A binder for this site on adenylyl-sulfate kinase has to satisfy two kinds of chemistry at once: the edge of a β-strand offers backbone hydrogen bonds, while the helix beside it presents greasy side chains, with acidic loops nearby. Every structure and outcome here was computed, and no affinity was measured.

The target sequence was: MVIWLCGLSGAGKSTIASALVGQLKPRYPQAVLVDGDTIRAMFEHQSGTKDYSLDARRVSALRMQKICQWLDAQNLLVVAASIAMFDDINQANRSLFSRYVEVHVHADIETLAARDNKGLYQAALRGEHKDVLGVDIPYKAPVNADLRIDNSFKDADIQSYVNLILALANIGGLTDDR

The starting design, a 77-residue minibinder, was: MIKEKEIDEDELGAPKVKGVKFFIVTDPETGEVYVYLTFKGAKITTPLPKDTPEKEAIEIIKRDLRALYEAEKKKEQ

The predicted pose of the binder on its target:
């Protein structure tokens, strides 16, 4: 199965995805993380250049889909963290994976700018960096997500969101159905 | 215009989970419908198809309540 977390950079999807895998592994040792930043870094090293254009982001999203499909076919429990701004790719996921749960992790731009550990949003807002989703490239939230998490609160408990995803995404029902 | 309705636990029957609240949100102009819950300071939203009747939204809430009940029960073991 694939749990697909999508949202803007800094929204918290990688943190939540890592915590999900950490909680799943004791009972489901087949749980694995597919992190979009890690996958992108692997291929950027090979190409020698960074490309954040809309076309490059689409290539990255399709690559993520193929990796998740390959791992799902091996009966792994895949947790994916992807920016996933392409509705057609996200809709195709539902027919490509054995079981699919889509979680939109949302945070508003003011929150993202305040959390901006990489300086990405601050540089983009000053005009020093371009091709930043939610600043100079419009971000379109997924319209058909199964769950939406609003992570715009500075004191939000990541652990509570992880526990609720596991409960509501029917992960316990996955074990009960077998 | 946007209508938010908290669903009383008596309407849901059983099981009971302390501290959870469920809401149905409708926009009669656009037909947008979603349910959300709050639990232990967290908020999670489940979008529903446009023009979903309240009766069907309540069934989604009952599903989510049962899932949360089973998850909380496992933590007590």
């Amino acid at each position: 199965m694939v749990i697909w977390l999508c949202g803007l950079s800094g929204a918290g999807k990688s943190t939540i995805a890592s915590a999900l895998v950490g909680q799943l592994k004791p009972r489901y040792p087949q749980a694995v993380l597919v992190d979009g930043d890690t996958i992108r870094a692997m291929f950027e090293h090979q190409s020698g250049t960074k490309d954040y254009s809309l076309d490059a982001r689409r290539v990255s999203a399709l690559r993520m889909q193929k990796i998740c499909q390959w791992l799902d076919a091996q009966n792994l429990l895949v947790v994916a963290a992807s920016i996933a701004m392409f509705d057609d790719i996200n809709q195709a996921n539902r027919s490509l994976f054995s079981r699919y749960v889509e979680v939109h992790v949302h945070a508003d731009i003011e929150t993202l700018a305040a959390r901006d550990n990489k300086g990405l949003y601050q540089a983009a807002l000053r005009g020093e960096h371009k091709d930043v989703l939610g600043v100079d490239i419009p971000y379109k939230a997924p319209v058909n997500a199964d769950l939406r998490i609003d992570n715009s609160f500075k004191d939000a408990d990541i652990q509570s969101y992880v526990n609720l995803i596991l409960a509501l995404a029917n992960i316990g029902g996955l074990t009960d159905d077998r | 215009m946007i209508k938010e309705k908290e669903i009383d636990e008596d309407e849901l029957g059983a099981p009971k989970v302390k501290g959870v609240k469920f809401f149905i949100v409708t926009d009669p102009e656009t037909g947008e419908v979603y349910v959300y819950l709050t639990f232990k300071g967290a908020k999670i939203t489940t979008p529903l198809p446009k023009d979903t009747p309240e009766k069907e939204a309540i069934e989604i809430i009952k599903r989510d309540l049962r899932a949360l009940y089973e998850a909380e029960k496992k933590k007590e073991q």

Below, residues numbered up to 77 belong to the binder, and those in the hundreds to the target. In the starting model, the binder's fourth strand paired with the target through a backbone hydrogen bond from Thr45 to Arg148. Its Ile44 lay among the target's Leu147, Ile149, Tyr161, Leu164 and Leu168, with Ala42 against Tyr161 and Leu37 against Leu164 and Leu168. From the binder's helix, Asp64 met Leu168 and Ala71 met Ala167. Each mutant was built on and compared with the template, meaning the best design up to that point.

With the starting design as the baseline, I44L/A67E sharply lowered predicted affinity. Ile44 had filled the hydrophobic patch, while Ala67 in the helix had only grazed the target's Ala167. The mutant could not be placed reliably, so its contacts were unknown. Leucine's different branching or a charge brought close to the target could each have been responsible.

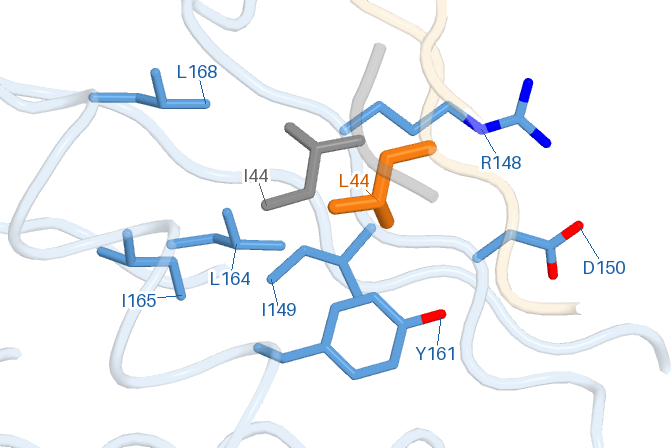
I44L overlaid on the earlier pose near the target's Ile149, Tyr161, Leu164 and Leu168, with the old side chain gray, the new one orange and target residues blue. In every panel, a dashed line is a polar contact in that particular model; the text follows the consensus of the predictions, so the two can differ.

Bearing T45I/P47Y, the binder was predicted to bind less strongly. Thr45 had supplied the backbone bond to Arg148, and Pro47, further along the strand, had brushed Ala145 and Asp146. Isoleucine could in principle make the same bond, but no dependable pose emerged to show what had changed.

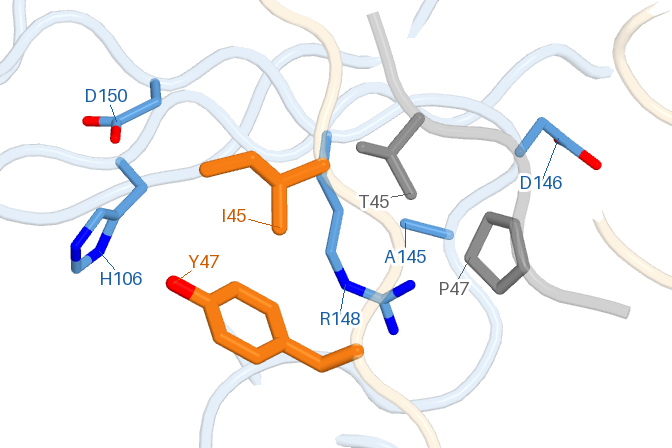
T45I/P47Y beside the target's Ala145, Asp146 and Arg148.

The model indicated that E9L/E70K strengthened the interface. Loop position 9 made no lasting target contact as either residue. Glu70 in the helix had made none either, but Lys70 formed a salt bridge with the target's Asp176. Reversing the charge near an acidic residue was the likelier source of the gain, although it was not tested alone. This mutant became the template.

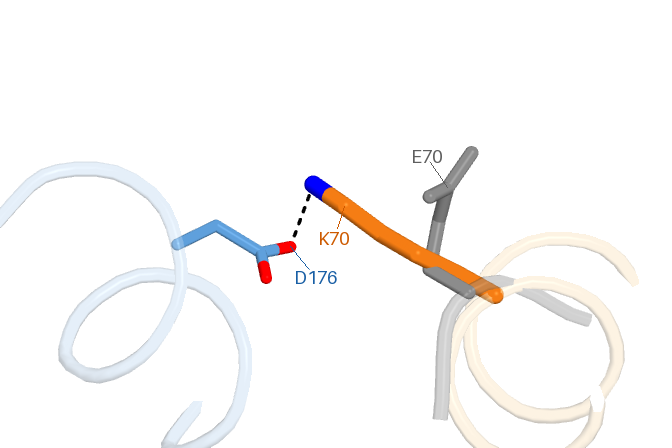
E70K and the target's Asp176.

F39M/T46R/I60L was predicted to strengthen binding greatly. On the third strand, Phe39 had just reached Leu164, whereas the flexible Met39 rested against Asp157 and Ser160. On the fourth, Thr46 had skimmed Asp146 and Leu147, whereas Arg46 lay against Leu168, presumably using its long hydrocarbon stem. Helix position 60 stayed clear of the target.

The binder also shifted. Its Lys40 gained a salt bridge to Asp155 and Gly41 a backbone bond to Ser152, while Leu37 left Leu168 and Lys43 gave up packing against Asp150 and Phe153. The gain could not be assigned to one mutation, and all three were carried into the new template, in which Lys70 bonded to the backbone of Thr175.

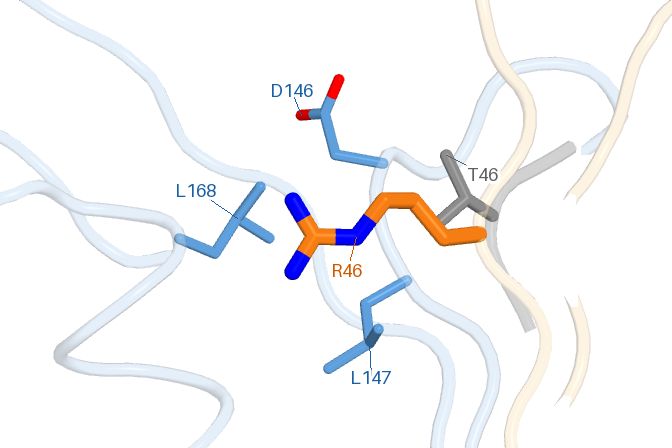
T46R near the target's Asp146, Leu147 and Leu168.

K43R/K70N amounted to a downgrade in predicted binding. Arg43 kept the strand's backbone bond to Asp150 and added contacts with Phe153 and Tyr161. The shorter, neutral Asn70, however, lost the bond to Thr175 and hardly reached Asp176. Met39 also left Ser160 and Arg63 left Ala167, so the additions at 43 apparently did not cover the losses.

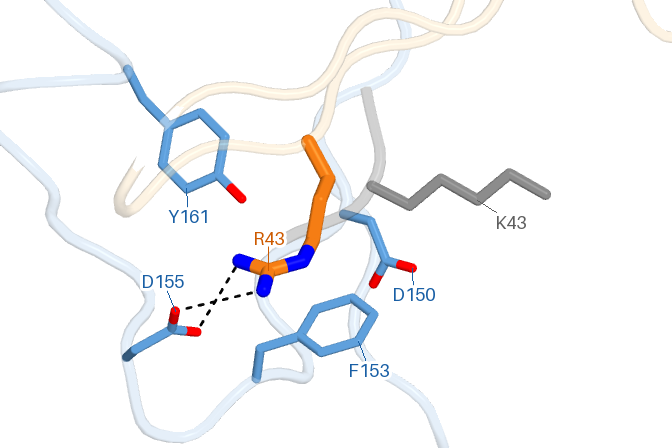
K43R among the target's Asp150, Phe153, Asp155 and Tyr161.

Against the same template, D64T/R66P lowered predicted affinity steeply. Thr64 touched Leu164 as Asp64 had, and position 66 had no persistent target contact before or after. Proline lacks the amide hydrogen that a helix needs, so it may have distorted the binder's helix. Consistent with that, Arg63 lost Ala167 and Leu68 lost Ser160, although Arg46 picked up Asp146.

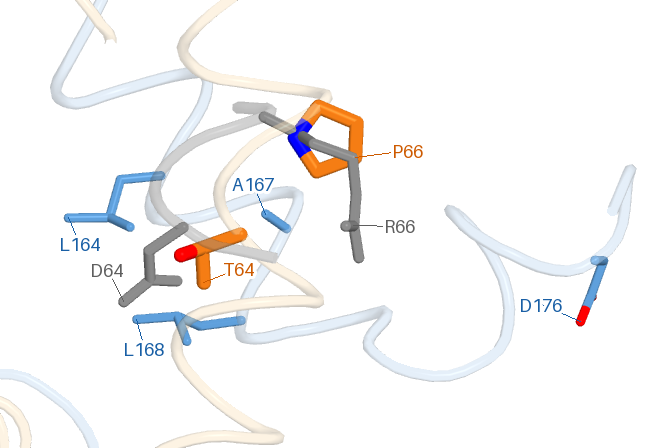
D64T/R66P with the target's Leu164, Ala167, Leu168 and Asp176.

With I44Y/R63Y, the binder was expected to bind far less strongly. Tyr44 met the same hydrophobic residues as Ile44, and Tyr63 kept the contact with Ala167 while adding hydrogen bonds to its backbone and to Asn170. Yet Met39 lost Asp157, and the Lys40 salt bridge to Asp155 broke. The bulky rings may have been accommodated at the expense of that end of the interface.

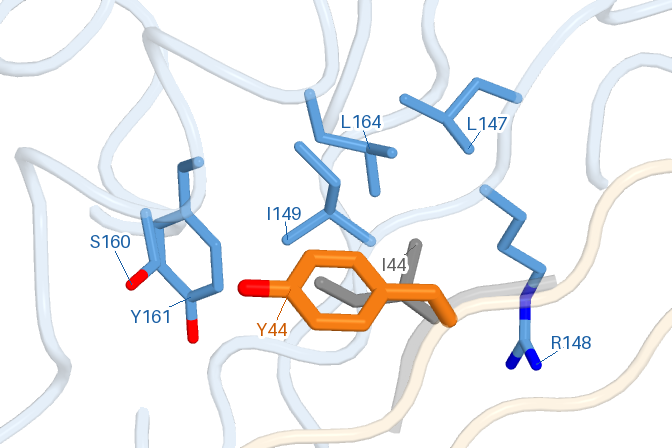
I44Y among the target's Leu147, Ile149, Tyr161 and Leu164.

In the model, K40H/A71Q weakened the interface severely. In the binder's loop, the mostly neutral His40 made a hydrogen bond to Asp155 in place of lysine's salt bridge. Ala71 had nestled against Gln159, Ser160 and Asn163 on the target's helix; Gln71 lost Asn163, and nearby Lys74 lost Gln159. Both the missing charge and crowding between the helices were plausible causes.

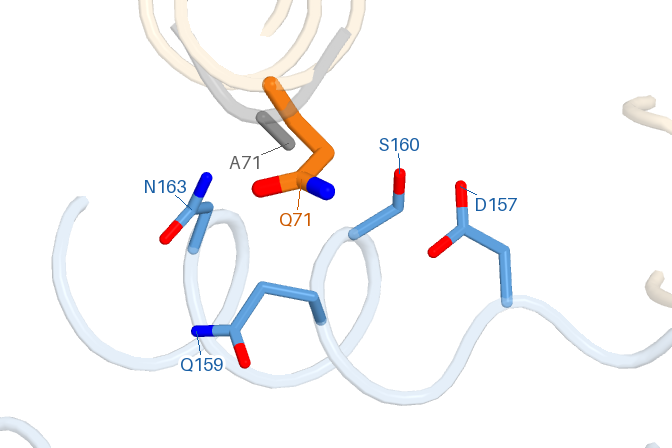
A71Q facing the target's Gln159, Ser160 and Asn163.

The calculations predicted that R63H/L68Y would weaken binding greatly. Arg63 had lain against Ala167, and Leu68 against Ser160 and Leu164. A tyrosine may have been too large for the leucine's place between the helices, but the mutant's pose was too uncertain to confirm this.

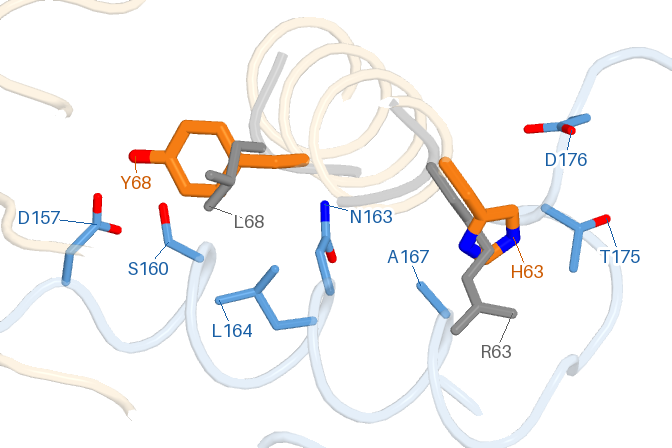
L68Y/R63H overlaid on the earlier pose, with the target's Ser160, Leu164 and Ala167.

K43H/T45Q/K70F came out as a predicted downgrade. His43 and Gln45 preserved the backbone pairing with Asp150 and Arg148, and added contacts with Phe153, Tyr161 and Arg148. Phe70, with no side-chain donor, lost the bond to Thr175. The binder shifted, gaining contacts around Leu168 while Met39 and Lys40 lost theirs with Asp157, Ser160 and Asp155, a trade that appeared unfavorable.

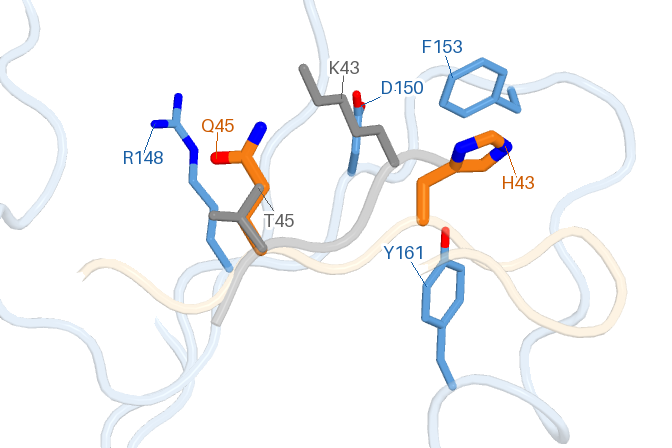
K43H/T45Q beside the target's Arg148, Asp150, Phe153 and Tyr161.

Relative to the template, K43E/A71L cut predicted affinity sharply. Glu43 retained the backbone bond but put a negative charge beside Asp150. Leu71 left Gln159 and Ser160 for a spot further along the target's helix, at Asn163, Leu166 and Ala167. As the binder moved, Met39 and Lys40 again lost contacts. Charge repulsion and extra bulk could both have displaced it.

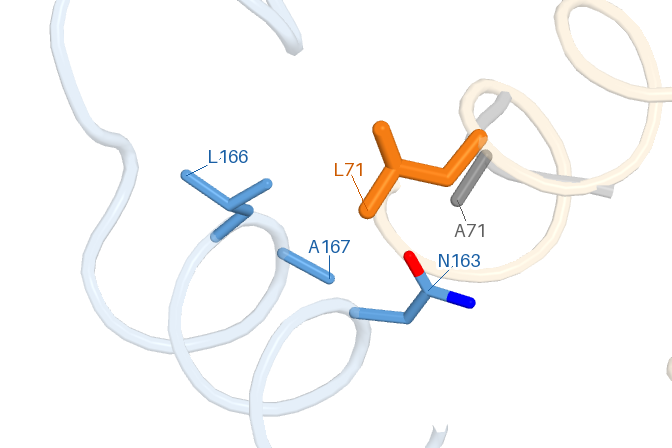
A71L near the target's Asn163, Leu166 and Ala167, with the old binder overlaid on the new pose.

Carrying A67G/K75R, the binder was computed to bind much less strongly. Gly67 kept the backbone bond to Asn163 but lost the packing that alanine had provided. Arg75 preserved the salt bridge that Lys75 had made with Asp157. Elsewhere, Gly41 separated from Ser152 and Lys74 from Gln159. Glycine was the likelier cause, since it also tends to loosen a helix.

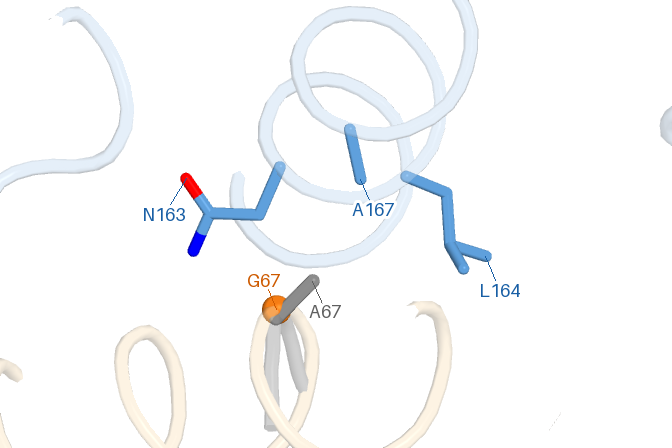
A67G opposite the target's Asn163, Leu164 and Ala167.

According to the model, A42K/K43V/R46V greatly weakened the interface. All three mutations fell on the pairing strand, where Ala42 had touched Tyr161, Lys43 had bonded to Asp150 and Arg46 had reached Leu168. No trustworthy pose resulted. Lysine may not have fitted against Tyr161, and valine may have been too short at 46.

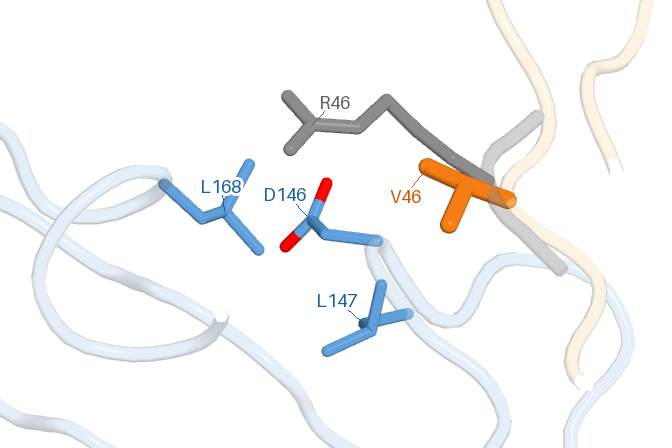
R46V overlaid on the earlier pose, near the target's Asp146, Leu147 and Leu168.

L37V/R63L was predicted to weaken binding by a wide margin. Val37 on the third strand grazed Leu164 just as Leu37 had, while Leu63 lost arginine's contact with Ala167. Met39 also left Asp157, and Lys40 lost its salt bridge. The small local changes did not readily explain these distant losses.

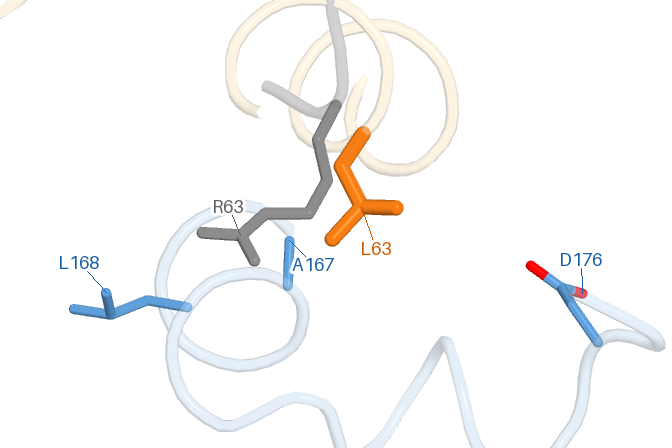
R63L with the target's Ala167, Leu168 and Asp176.

R63S/L68F counted as a major downgrade in predicted binding. It shortened the side chain that had reached Ala167 and put a ring where leucine had met Ser160 and Leu164. As with Tyr68, the binder could not be positioned with confidence. This suggested that position 68 had little room for an aromatic, but both mutants had also lost Arg63.

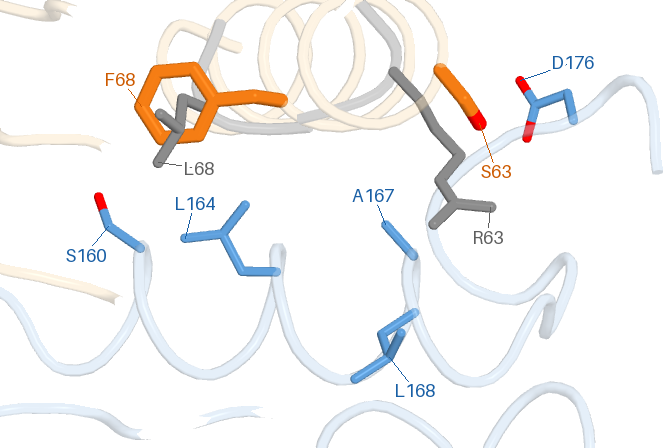
L68F/R63S near the target's Ser160, Leu164 and Ala167.

Compared with the template, A67S/A71N lowered predicted affinity drastically. Ser67 lost the backbone bond to Asn163 and only brushed it and Ala167, while Asn71 kept Gln159 but lost Ser160 and Asn163. Neighboring Arg63 and Lys74 also lost contacts. These polar residues, both poorer helix formers than alanine, seemed to spoil the close fit between the helices.

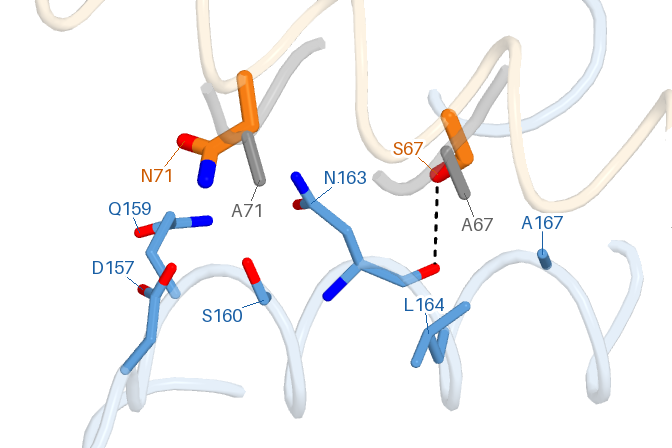
A71N/A67S along the target's Gln159, Ser160, Asn163 and Ala167.

With A42S/A71T in place, the binder was predicted to bind far more weakly. Each new hydroxyl found a partner, Ser42 bonding to Tyr161 and Thr71 to Asn163. However, Gly41 lost its bonds to Ser152, and Met39 exchanged Asp157 for Tyr161. The new hydrogen bonds may not have repaid the cost of taking hydroxyls out of water and disturbing the backbone pairing.

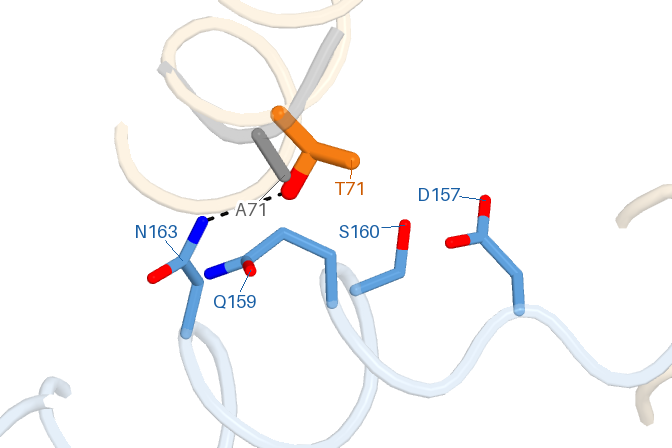
A71T beside the target's Gln159, Ser160 and Asn163.

The model had L37H/K40L/R46Y weakening the interface. His37 remained marginal at Leu164, and Tyr46 kept Leu168 while adding Leu147, which Ile44 no longer touched. Leu40 could not form the salt bridge to Asp155 and settled against Asp157, and Gly41 lost its backbone pairing with Ser152. Extra hydrophobic contact apparently did not replace the loop's polar links.

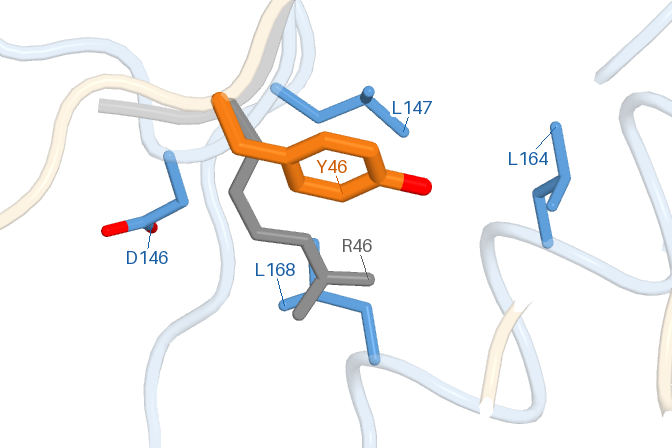
R46Y near the target's Asp146, Leu147 and Leu168.

The best design overall was therefore the template carrying E9L/F39M/T46R/I60L/E70K, which had a confidently modelled interface and was predicted to bind far better than the start.

Its sequence was: MIKEKEIDLDELGAPKVKGVKFFIVTDPETGEVYVYLTMKGAKITRPLPKDTPEKEAIELIKRDLRALYKAEKKKEQ

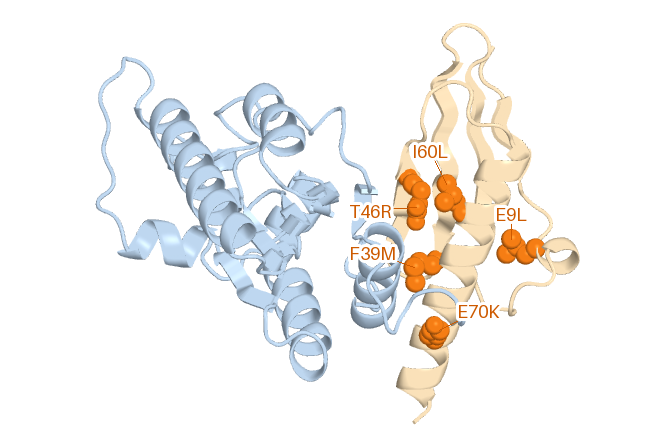
The final complex, with the target pale blue, the binder pale orange and side chains that differ from the start shown as orange spheres.

The predictions favored a binder that extended the target's sheet and laid a helix closely against the target's own. Every mutant combined mutations, so preferences at single positions remained inferences. The pairing ran from the backbones of binder Gly41, Lys43 and Thr45 to the target's Ser152, Asp150 and Arg148. Beside it, the favored side chains were isoleucine at 44 for the hydrophobic patch, alanine at 42 against Tyr161, flexible methionine at 39, and a long residue at 46 to reach Leu168.

On the helix, the predictions favored alanines at 67 and 71, leucine at 68 and arginine at 63. Around the rim they favored positive charge, at 40 for Asp155, at 75 for Asp157 and at 70 near Thr175 and Asp176. They argued against aromatic rings at 44 and 68, larger or polar replacements for the interface alanines, proline or glycine in the helix, and an acid facing Asp150. Above all, new contacts did not pay in these models when they came at the cost of the hold that binder residues 39 to 41 had on the target's Ser152, Asp155 and Asp157.